Q: The target is a cupin domain-containing protein from Pseudomonadota, with this sequence: MFKQHMLSRLVWPGAAVLGALTFAAQPALAGECPADKIKPNAQQMVDYKPVGVTDVTLGAIDLGKQPAHIEGRELRFRKLTIAPGGIVPWHSHDDRPALIFVQQGEIVEYASNCVDPIVHKAGDIRPEVYGTSHWWKNLGRETVILYVGDVRKDPNDHHM

The starting design is a 64-residue minibinder: MREPERFELENGRIGYRVVNERGQVVATTVFPPDADPDDEEAIEEAEAALDEQYEAYLRRQAAQ

Folding the sequences together gives this model.
Amino acid sequence: MFKQHMLSRLVWPGAAVLGALTFAAQPALAGECPADKIKPNAQQMVDYKPVGVTDVTLGAIDLGKQPAHIEGRELRFRKLTIAPGGIVPWHSHDDRPALIFVQQGEIVEYASNCVDPIVHKAGDIRPEVYGTSHWWKNLGRETVILYVGDVRKDPNDHHM
Amino acid sequence: MREPERFELENGRIGYRVVNERGQVVATTVFPPDADPDDEEAIEEAEAALDEQYEAYLRRQAAQ
């Protein structure tokens, strides 16, 4: 008989209380390109430089050394901060899939394959795959915090 | 394609964009959440951002 009360972790069922937020009706539309706005080459490149952005790698895994054997690639986890008015310049995910989680603030994405700007709020996750190029701007008054997982070409792999 | 068009997102946010003759967006902006999209200064700021993007777009076209 056990129960180690892993159950002591159950002392905090308070997470269930948070699920009663009245804004549940909109989360599926926030952070996504509306289906009727998805269009290849919908937006042209915008050539801004980075403004007010920090980008720190928190950790990485060499995938060539894992059982998956994805040679020349690393799984990276990053934290970005974008000051009010800050700009993340145009970049492509054609060879760098990513998952972006908005920890804090609100930020607007301008994506190559969406006619409309896409507003992302805290709690949103944005998958980024082949065919997406985009730039981002913090139009709010808070610092935006993003956590990003991506798979990129290993910058230290020169065996080509 | 100099005439910017005003648009509204599903969440009620307002933006301006410039569309070229091929139907592609070549400049775009969204009013900040605390801005009044009918305020003259906010509109001037939005138009300045569009002009900056559009001029950069023209330079890229000329260099290609």

Where does it sit on the target?

A: One binder strand pairs with the target backbone at A42 and Q44. Around it, binder side chains meet target Y48, Y110, P117 and L139, and form salt bridges with target E106, D116 and R141. All structures and outcomes here are computed predictions, unverified by measurement.

Q: Each trial mutates the parent sequence, meaning the best binder so far. The first is L9F/A49V/Q53F. L9 rests against target D116, A49 grazes target Y48, and Q53 contacts target V46 and hydrogen-bonds to Y48. What's this likely to do to binding?

A: Likely diminish it greatly. The model finds no reliable pose. Phenylalanine cannot make glutamine's hydrogen bond, which may matter, but any of the three could be responsible.

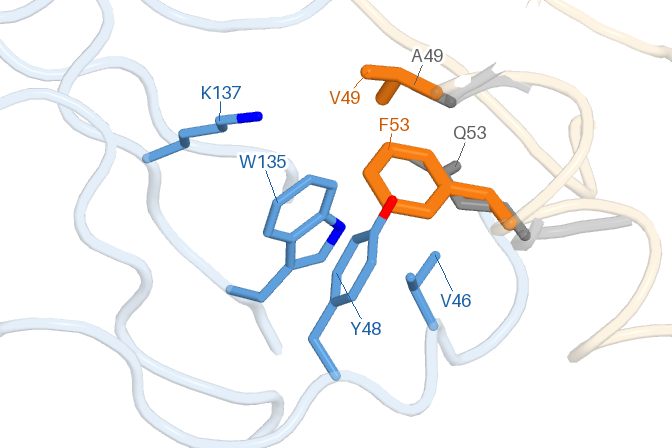
Q53F and A49V overlaid on the parent pose near target V46, Y48, W135 and K137, with old side chains gray, new ones orange and target residues blue. Each close-up shows one of several predicted models, with close polar atoms joined by dashes; the text follows the consensus of the predictions, so the two can differ.

Q: Binder R13 forms a salt bridge with target E106. Verdict on R13D?

A: Strongly detrimental, by prediction, with no dependable placement. Aspartate probably turns attraction to target E106 into repulsion, and as the only mutation it marks position 13 as important.

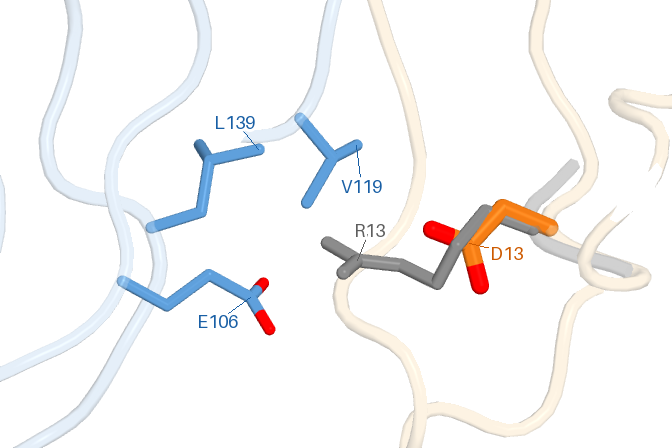
R13D overlaid on the parent pose, with target E106, V119 and L139.

Q: Binder L9 touches target D116, while E52 and Q53 both lean on target Y48. Does the L9E/E52Y/Q53N variant enhance binding?

A: No, it is predicted to reduce binding sharply. The pose is uncertain. E9 might repel target D116, and the shorter N53 might fall short of target Y48, but neither is tested alone.

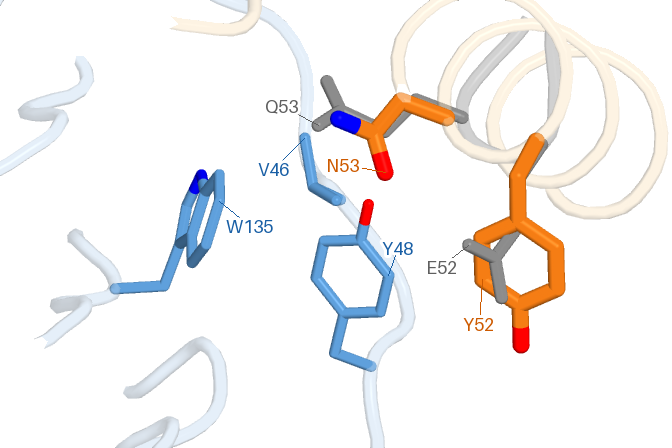
Q53N and E52Y overlaid on the parent pose, with target V46, Y48 and W135.

Q: Binder V25 makes the backbone pairing and touches target Q43, while A49 and Q53 lie by target Y48. What's V25F/A49M/Q53F likely to do to binding?

A: Likely diminish it severely. No convincing complex emerges. Three larger side chains may crowd the interface, and position 53 again loses its hydrogen-bonding group.

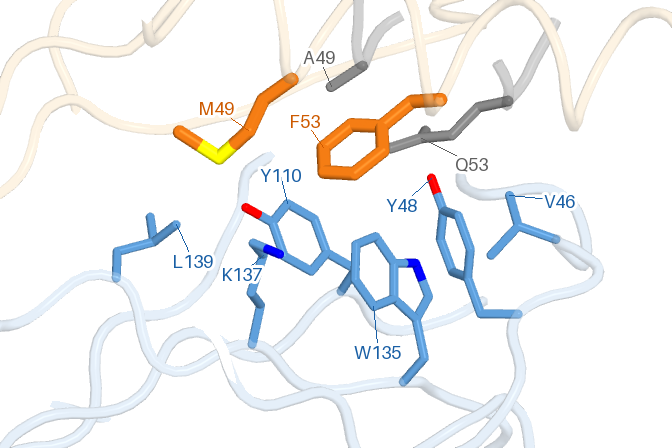
Q53F and A49M near target V46, Y48, Y110 and W135.

Q: Binder N11 brushes target V119, V25 pairs with target A42 and Q44, and T28 rests on target Y110. Verdict on N11F/V25W/T28F?

A: Highly detrimental in the model. The binder docks differently: F11 meets target V46 and W135, W25 lies among target E106, V119, L139 and G140, and F28 reaches target V119 and K121. The bulky rings may not fit the original arrangement.

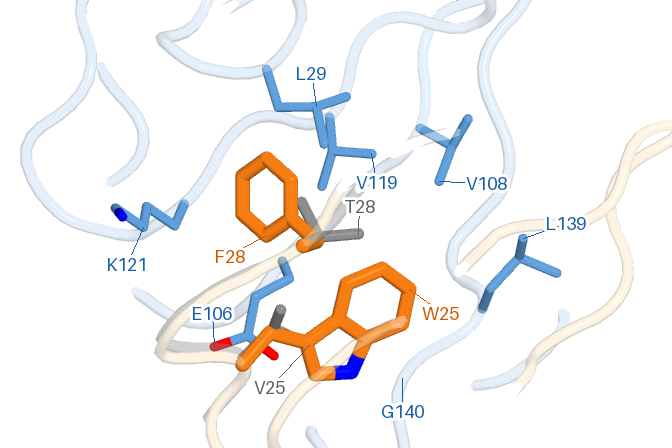
V25W and T28F, with the old binder overlaid on the new pose, near target E106, V119, K121 and L139.

Q: Binder F7 covers target P117, G23 skims target K39, and D34 bridges to target R141. Does F7G/G23L/D34R enhance binding?

A: No, predicted binding is far weaker, and the pose is unresolved. Possible causes include losing the ring against proline, replacing a flexible glycine, and setting arginine against arginine.

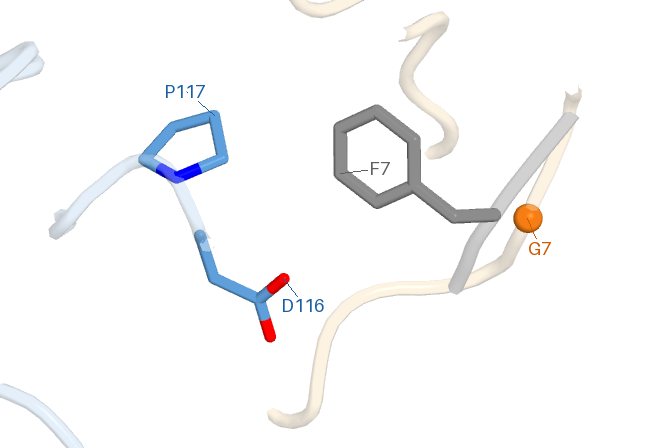
F7G overlaid on the parent pose, beside target D116 and P117.

Q: Binder F31 has only marginal contact with target L139, as does Y57 with target Q44. What's F31R/Y57F likely to do?

A: Likely diminish binding greatly. The pose shifts, R31 still only grazes target L139, and F57 has no lasting partner. These contacts don't explain so large a loss.

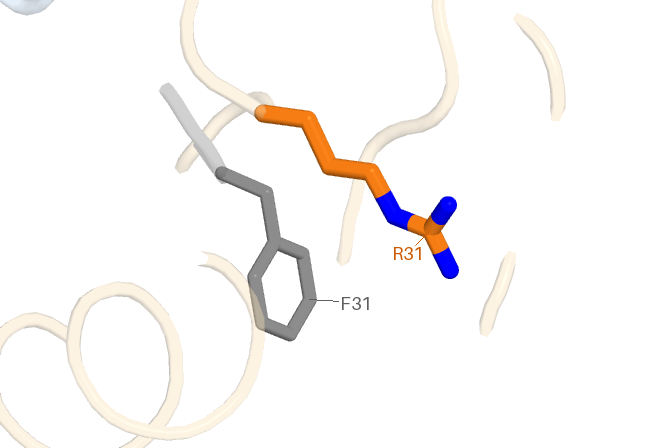
F31R, with no target residue near enough to draw.

Q: Binder E10 touches target P34, near the like-charged D36. R17 bonds to target D116 and the V115 backbone, though close to K37, and R60 bonds to the target M45 backbone. Verdict on E10P/R17E/R60N?

A: Very detrimental, as modelled, with no trustworthy pose. Any relief from like charges is perhaps outweighed by placing E17 against target D116 and shortening the reach of position 60.

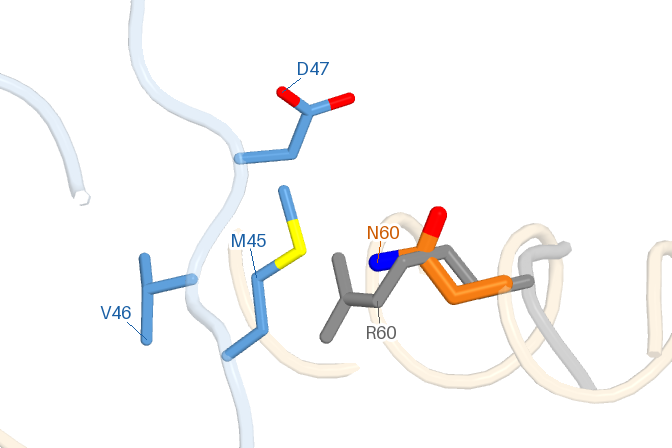
R60N overlaid on the parent pose, with target M45, V46 and D47.

Q: Binder D34 pairs with target R141, A49 grazes target Y48, and Q53 hydrogen-bonds to it. Does D34W/A49I/Q53Y enhance binding?

A: No, it reduces predicted binding, so the starting design remains the parent sequence. W34 lies against target R141, I49 brushes target L139, and Y53 contacts target W135 and hydrogen-bonds to Y110. These apparently fail to make up for the lost interactions.

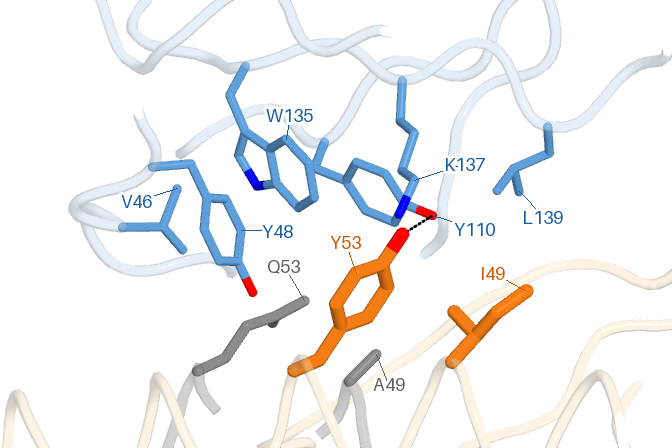
Q53Y and A49I among target Y48, Y110, W135 and L139.

Q: Binder Q53 sits against target V46 and Y48. What's Q53E alone likely to do to binding?

A: Likely enhance it, and this becomes the parent sequence. E53 rests on target W135 instead. Binder L9 gains target P117, and G23 and R60 gain hydrogen bonds to target K39 and Q44 respectively, while P32 loses target L139. The benefit may come from this wider resettling. Evidently the hydrogen bond to target Y48 is dispensable.

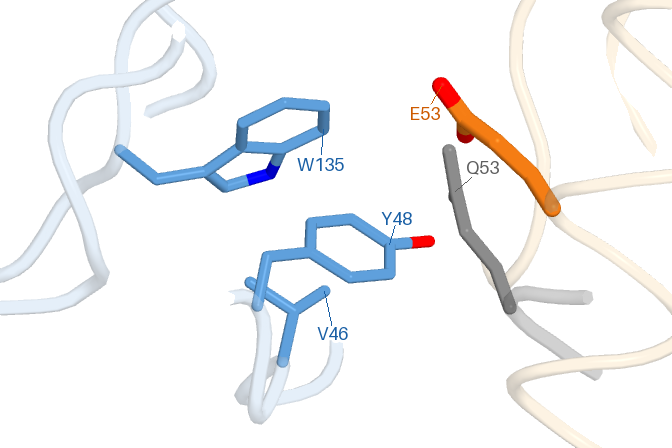
Q53E with target V46, Y48 and W135.

Q: Binder D38 and E45 have no stable target contacts, and E53 touches target W135. Verdict on D38E/E45R/E53Q?

A: Beneficial, by prediction, and it is carried forward. Q53 returns to target V46 and Y48. Binder Q24, P32 and E52 regain contacts, while L9 and R60 lose some. Only D38E/E45R now differs from the start, so that pair seems to help, although neither residue steadily touches the target. The contacts don't show why.

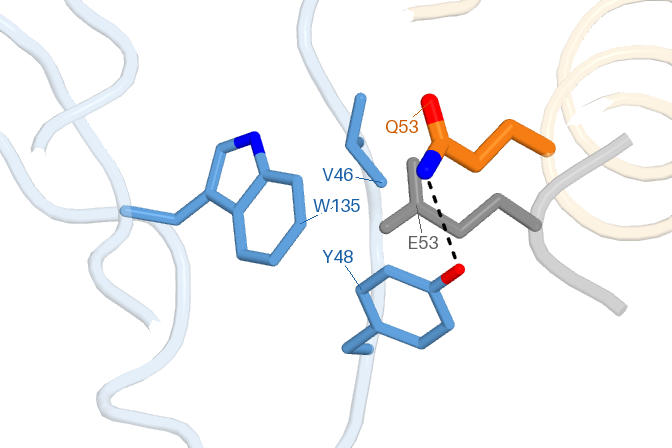
E53Q with target V46, Y48 and W135.

Q: Binder T28 lies on target Y110, and A49 hardly reaches target Y48. Does T28I/A49E enhance binding?

A: Yes, it enhances predicted binding and becomes the parent sequence. I28 spans target Y110 and P117, a nonpolar patch that should suit isoleucine, and E49 forms a salt bridge with target K137. Elsewhere, binder E3 bridges to target R9, L9 regains target P117, and Y16 meets target L10. Either mutation, or both, could account for the gain.

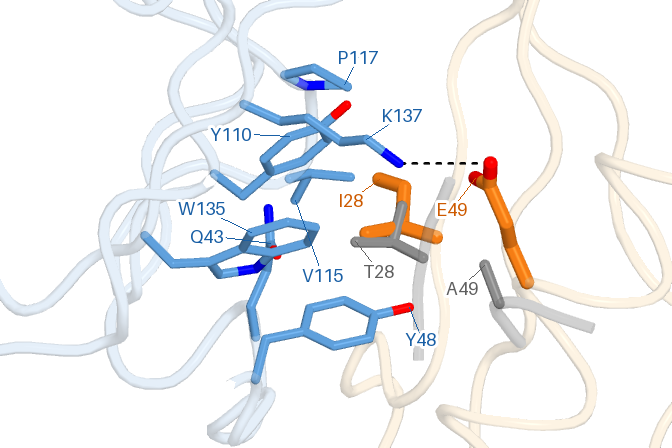
T28I and A49E near target Y48, Y110, P117 and K137.

Q: P32, in a binder loop, touches target L139. What's P32Y likely to do to binding?

A: Likely diminish it. Y32 still touches target L139, but binder P33 no longer does, E3 loses its salt bridge, and Y16 loses target M6. Proline's rigidity may help keep the binder seated.

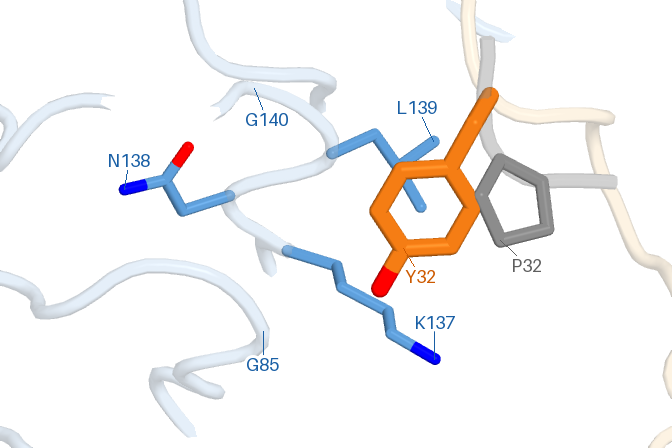
P32Y near target K137, N138, L139 and G140.

Q: Binder E3 bridges to target R9, and F7 rests on target P117. Verdict on E3Q/F7I?

A: Detrimental, in the model. Q3 touches target H5 and R9 without a salt bridge, and I7 keeps target P117. The lost charge is a plausible cause, though losing the aromatic ring could also count.

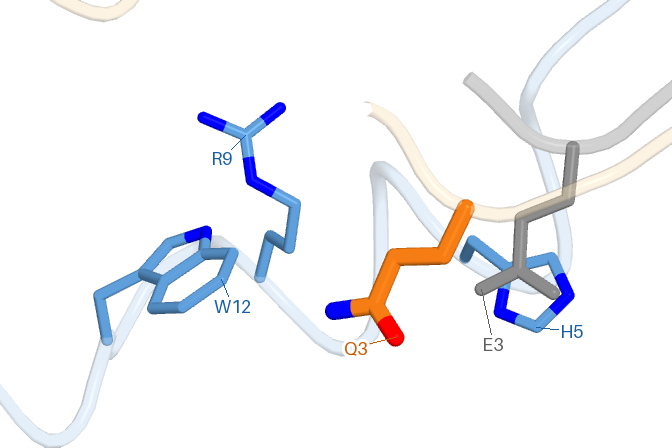
E3Q with target H5, R9 and W12.

Q: Binder V25 pairs with the target backbone, E38 now grazes target L10, and Q53 meets target V46 and Y48. Does V25E/E38D/Q53E enhance binding?

A: No, computed binding falls steeply, with no settled pose. D38 and E53 both appear in an earlier parent sequence, so suspicion falls on V25E, since glutamate favors strands less than valine does. The background differs, however, so this is tentative.

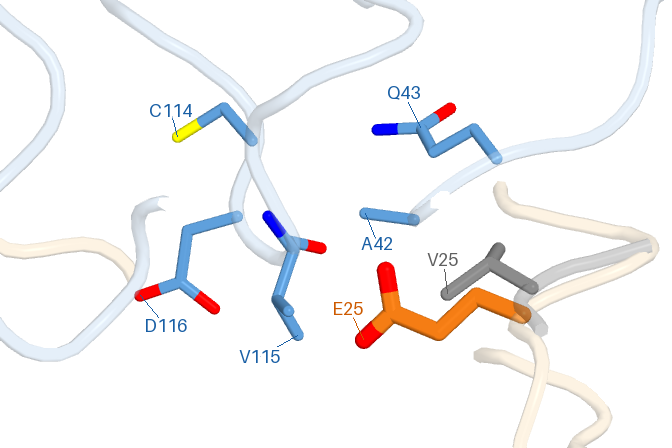
V25E overlaid on the parent pose, near target A42, Q43, V115 and D116.

Q: Binder M1 touches target F2, E49 bridges to target K137, and L50 contacts target M6. What's M1F/E49N/L50M likely to do?

A: Likely diminish binding greatly. The model cannot place this variant with confidence. Neutral asparagine cannot keep the salt bridge, and the other mutations may disturb packing against the target's N-terminal helix.

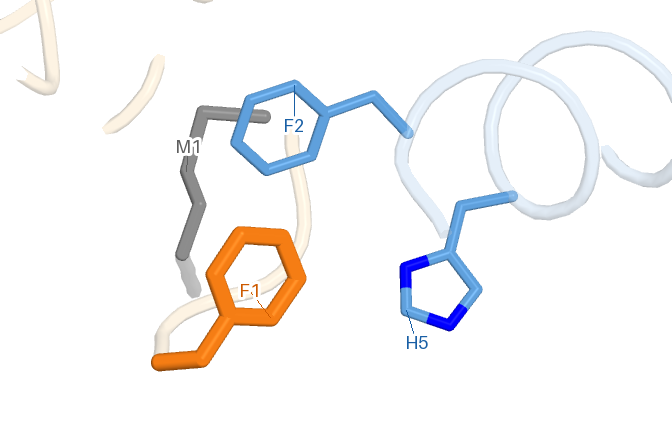
M1F overlaid on the parent pose, with target F2 and H5.

Q: Binder Y16 lies against target M6 and L10. Verdict on Y16R?

A: Strongly detrimental, as predicted. R16 finds no consistent partner, the pose shifts, and binder M1 and E3 lose target F2 and R9. A charged side chain probably suits this nonpolar helix face much less than a ring does.

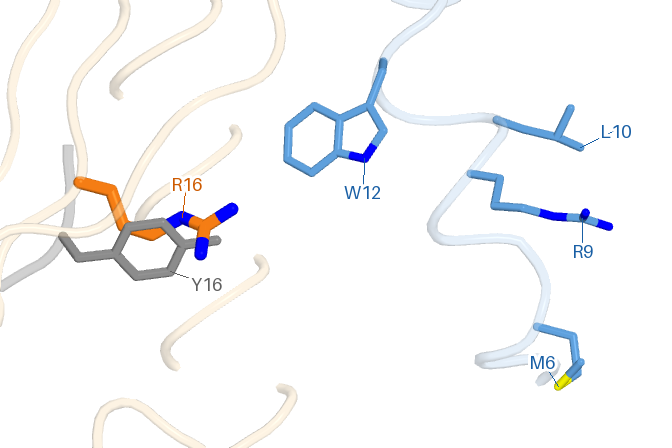
Y16R with target M6, R9, L10 and W12.

Q: Which design comes out best overall?

A: The one carrying T28I/D38E/E45R/A49E. It is predicted to bind far better than the start, with a confidently modelled interface: MREPERFELENGRIGYRVVNERGQVVAITVFPPDADPEDEEAIERAEAELDEQYEAYLRRQAAQ

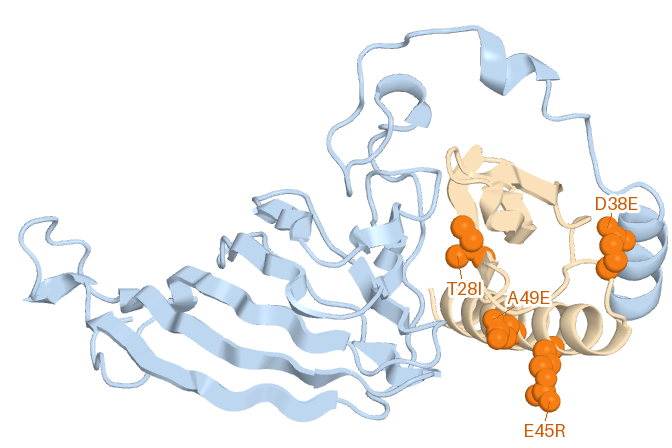
The final complex, with the target pale blue, the binder pale orange and side chains that differ from the start as orange spheres.

Q: What does this target want from a binder?

A: The predictions favor a strand that pairs with target A42 and Q44, with valine at binder position 25. They favor nonpolar cover for target Y110, P117 and L139, supplied by binder F7, L9, I28, V30, P32 and P33. The target's N-terminal helix takes further packing from the aromatic Y16 and aliphatic I43 and L50 of the binder.

Around those patches, they favor complementary charges: binder arginines at 13, 17 and 60 facing target E106, D116 and D47, and acids at 3, 34 and 49 facing target R9, R141 and K137. Position 53 accommodates glutamine or glutamate.

Single mutations give the clearest warnings: avoid an acid at 13, arginine at 16 and tyrosine in place of P32. Combined mutations also argue, less directly, against aromatic bulk at 25 or 53, an acid at 25, and giving up the other salt bridges.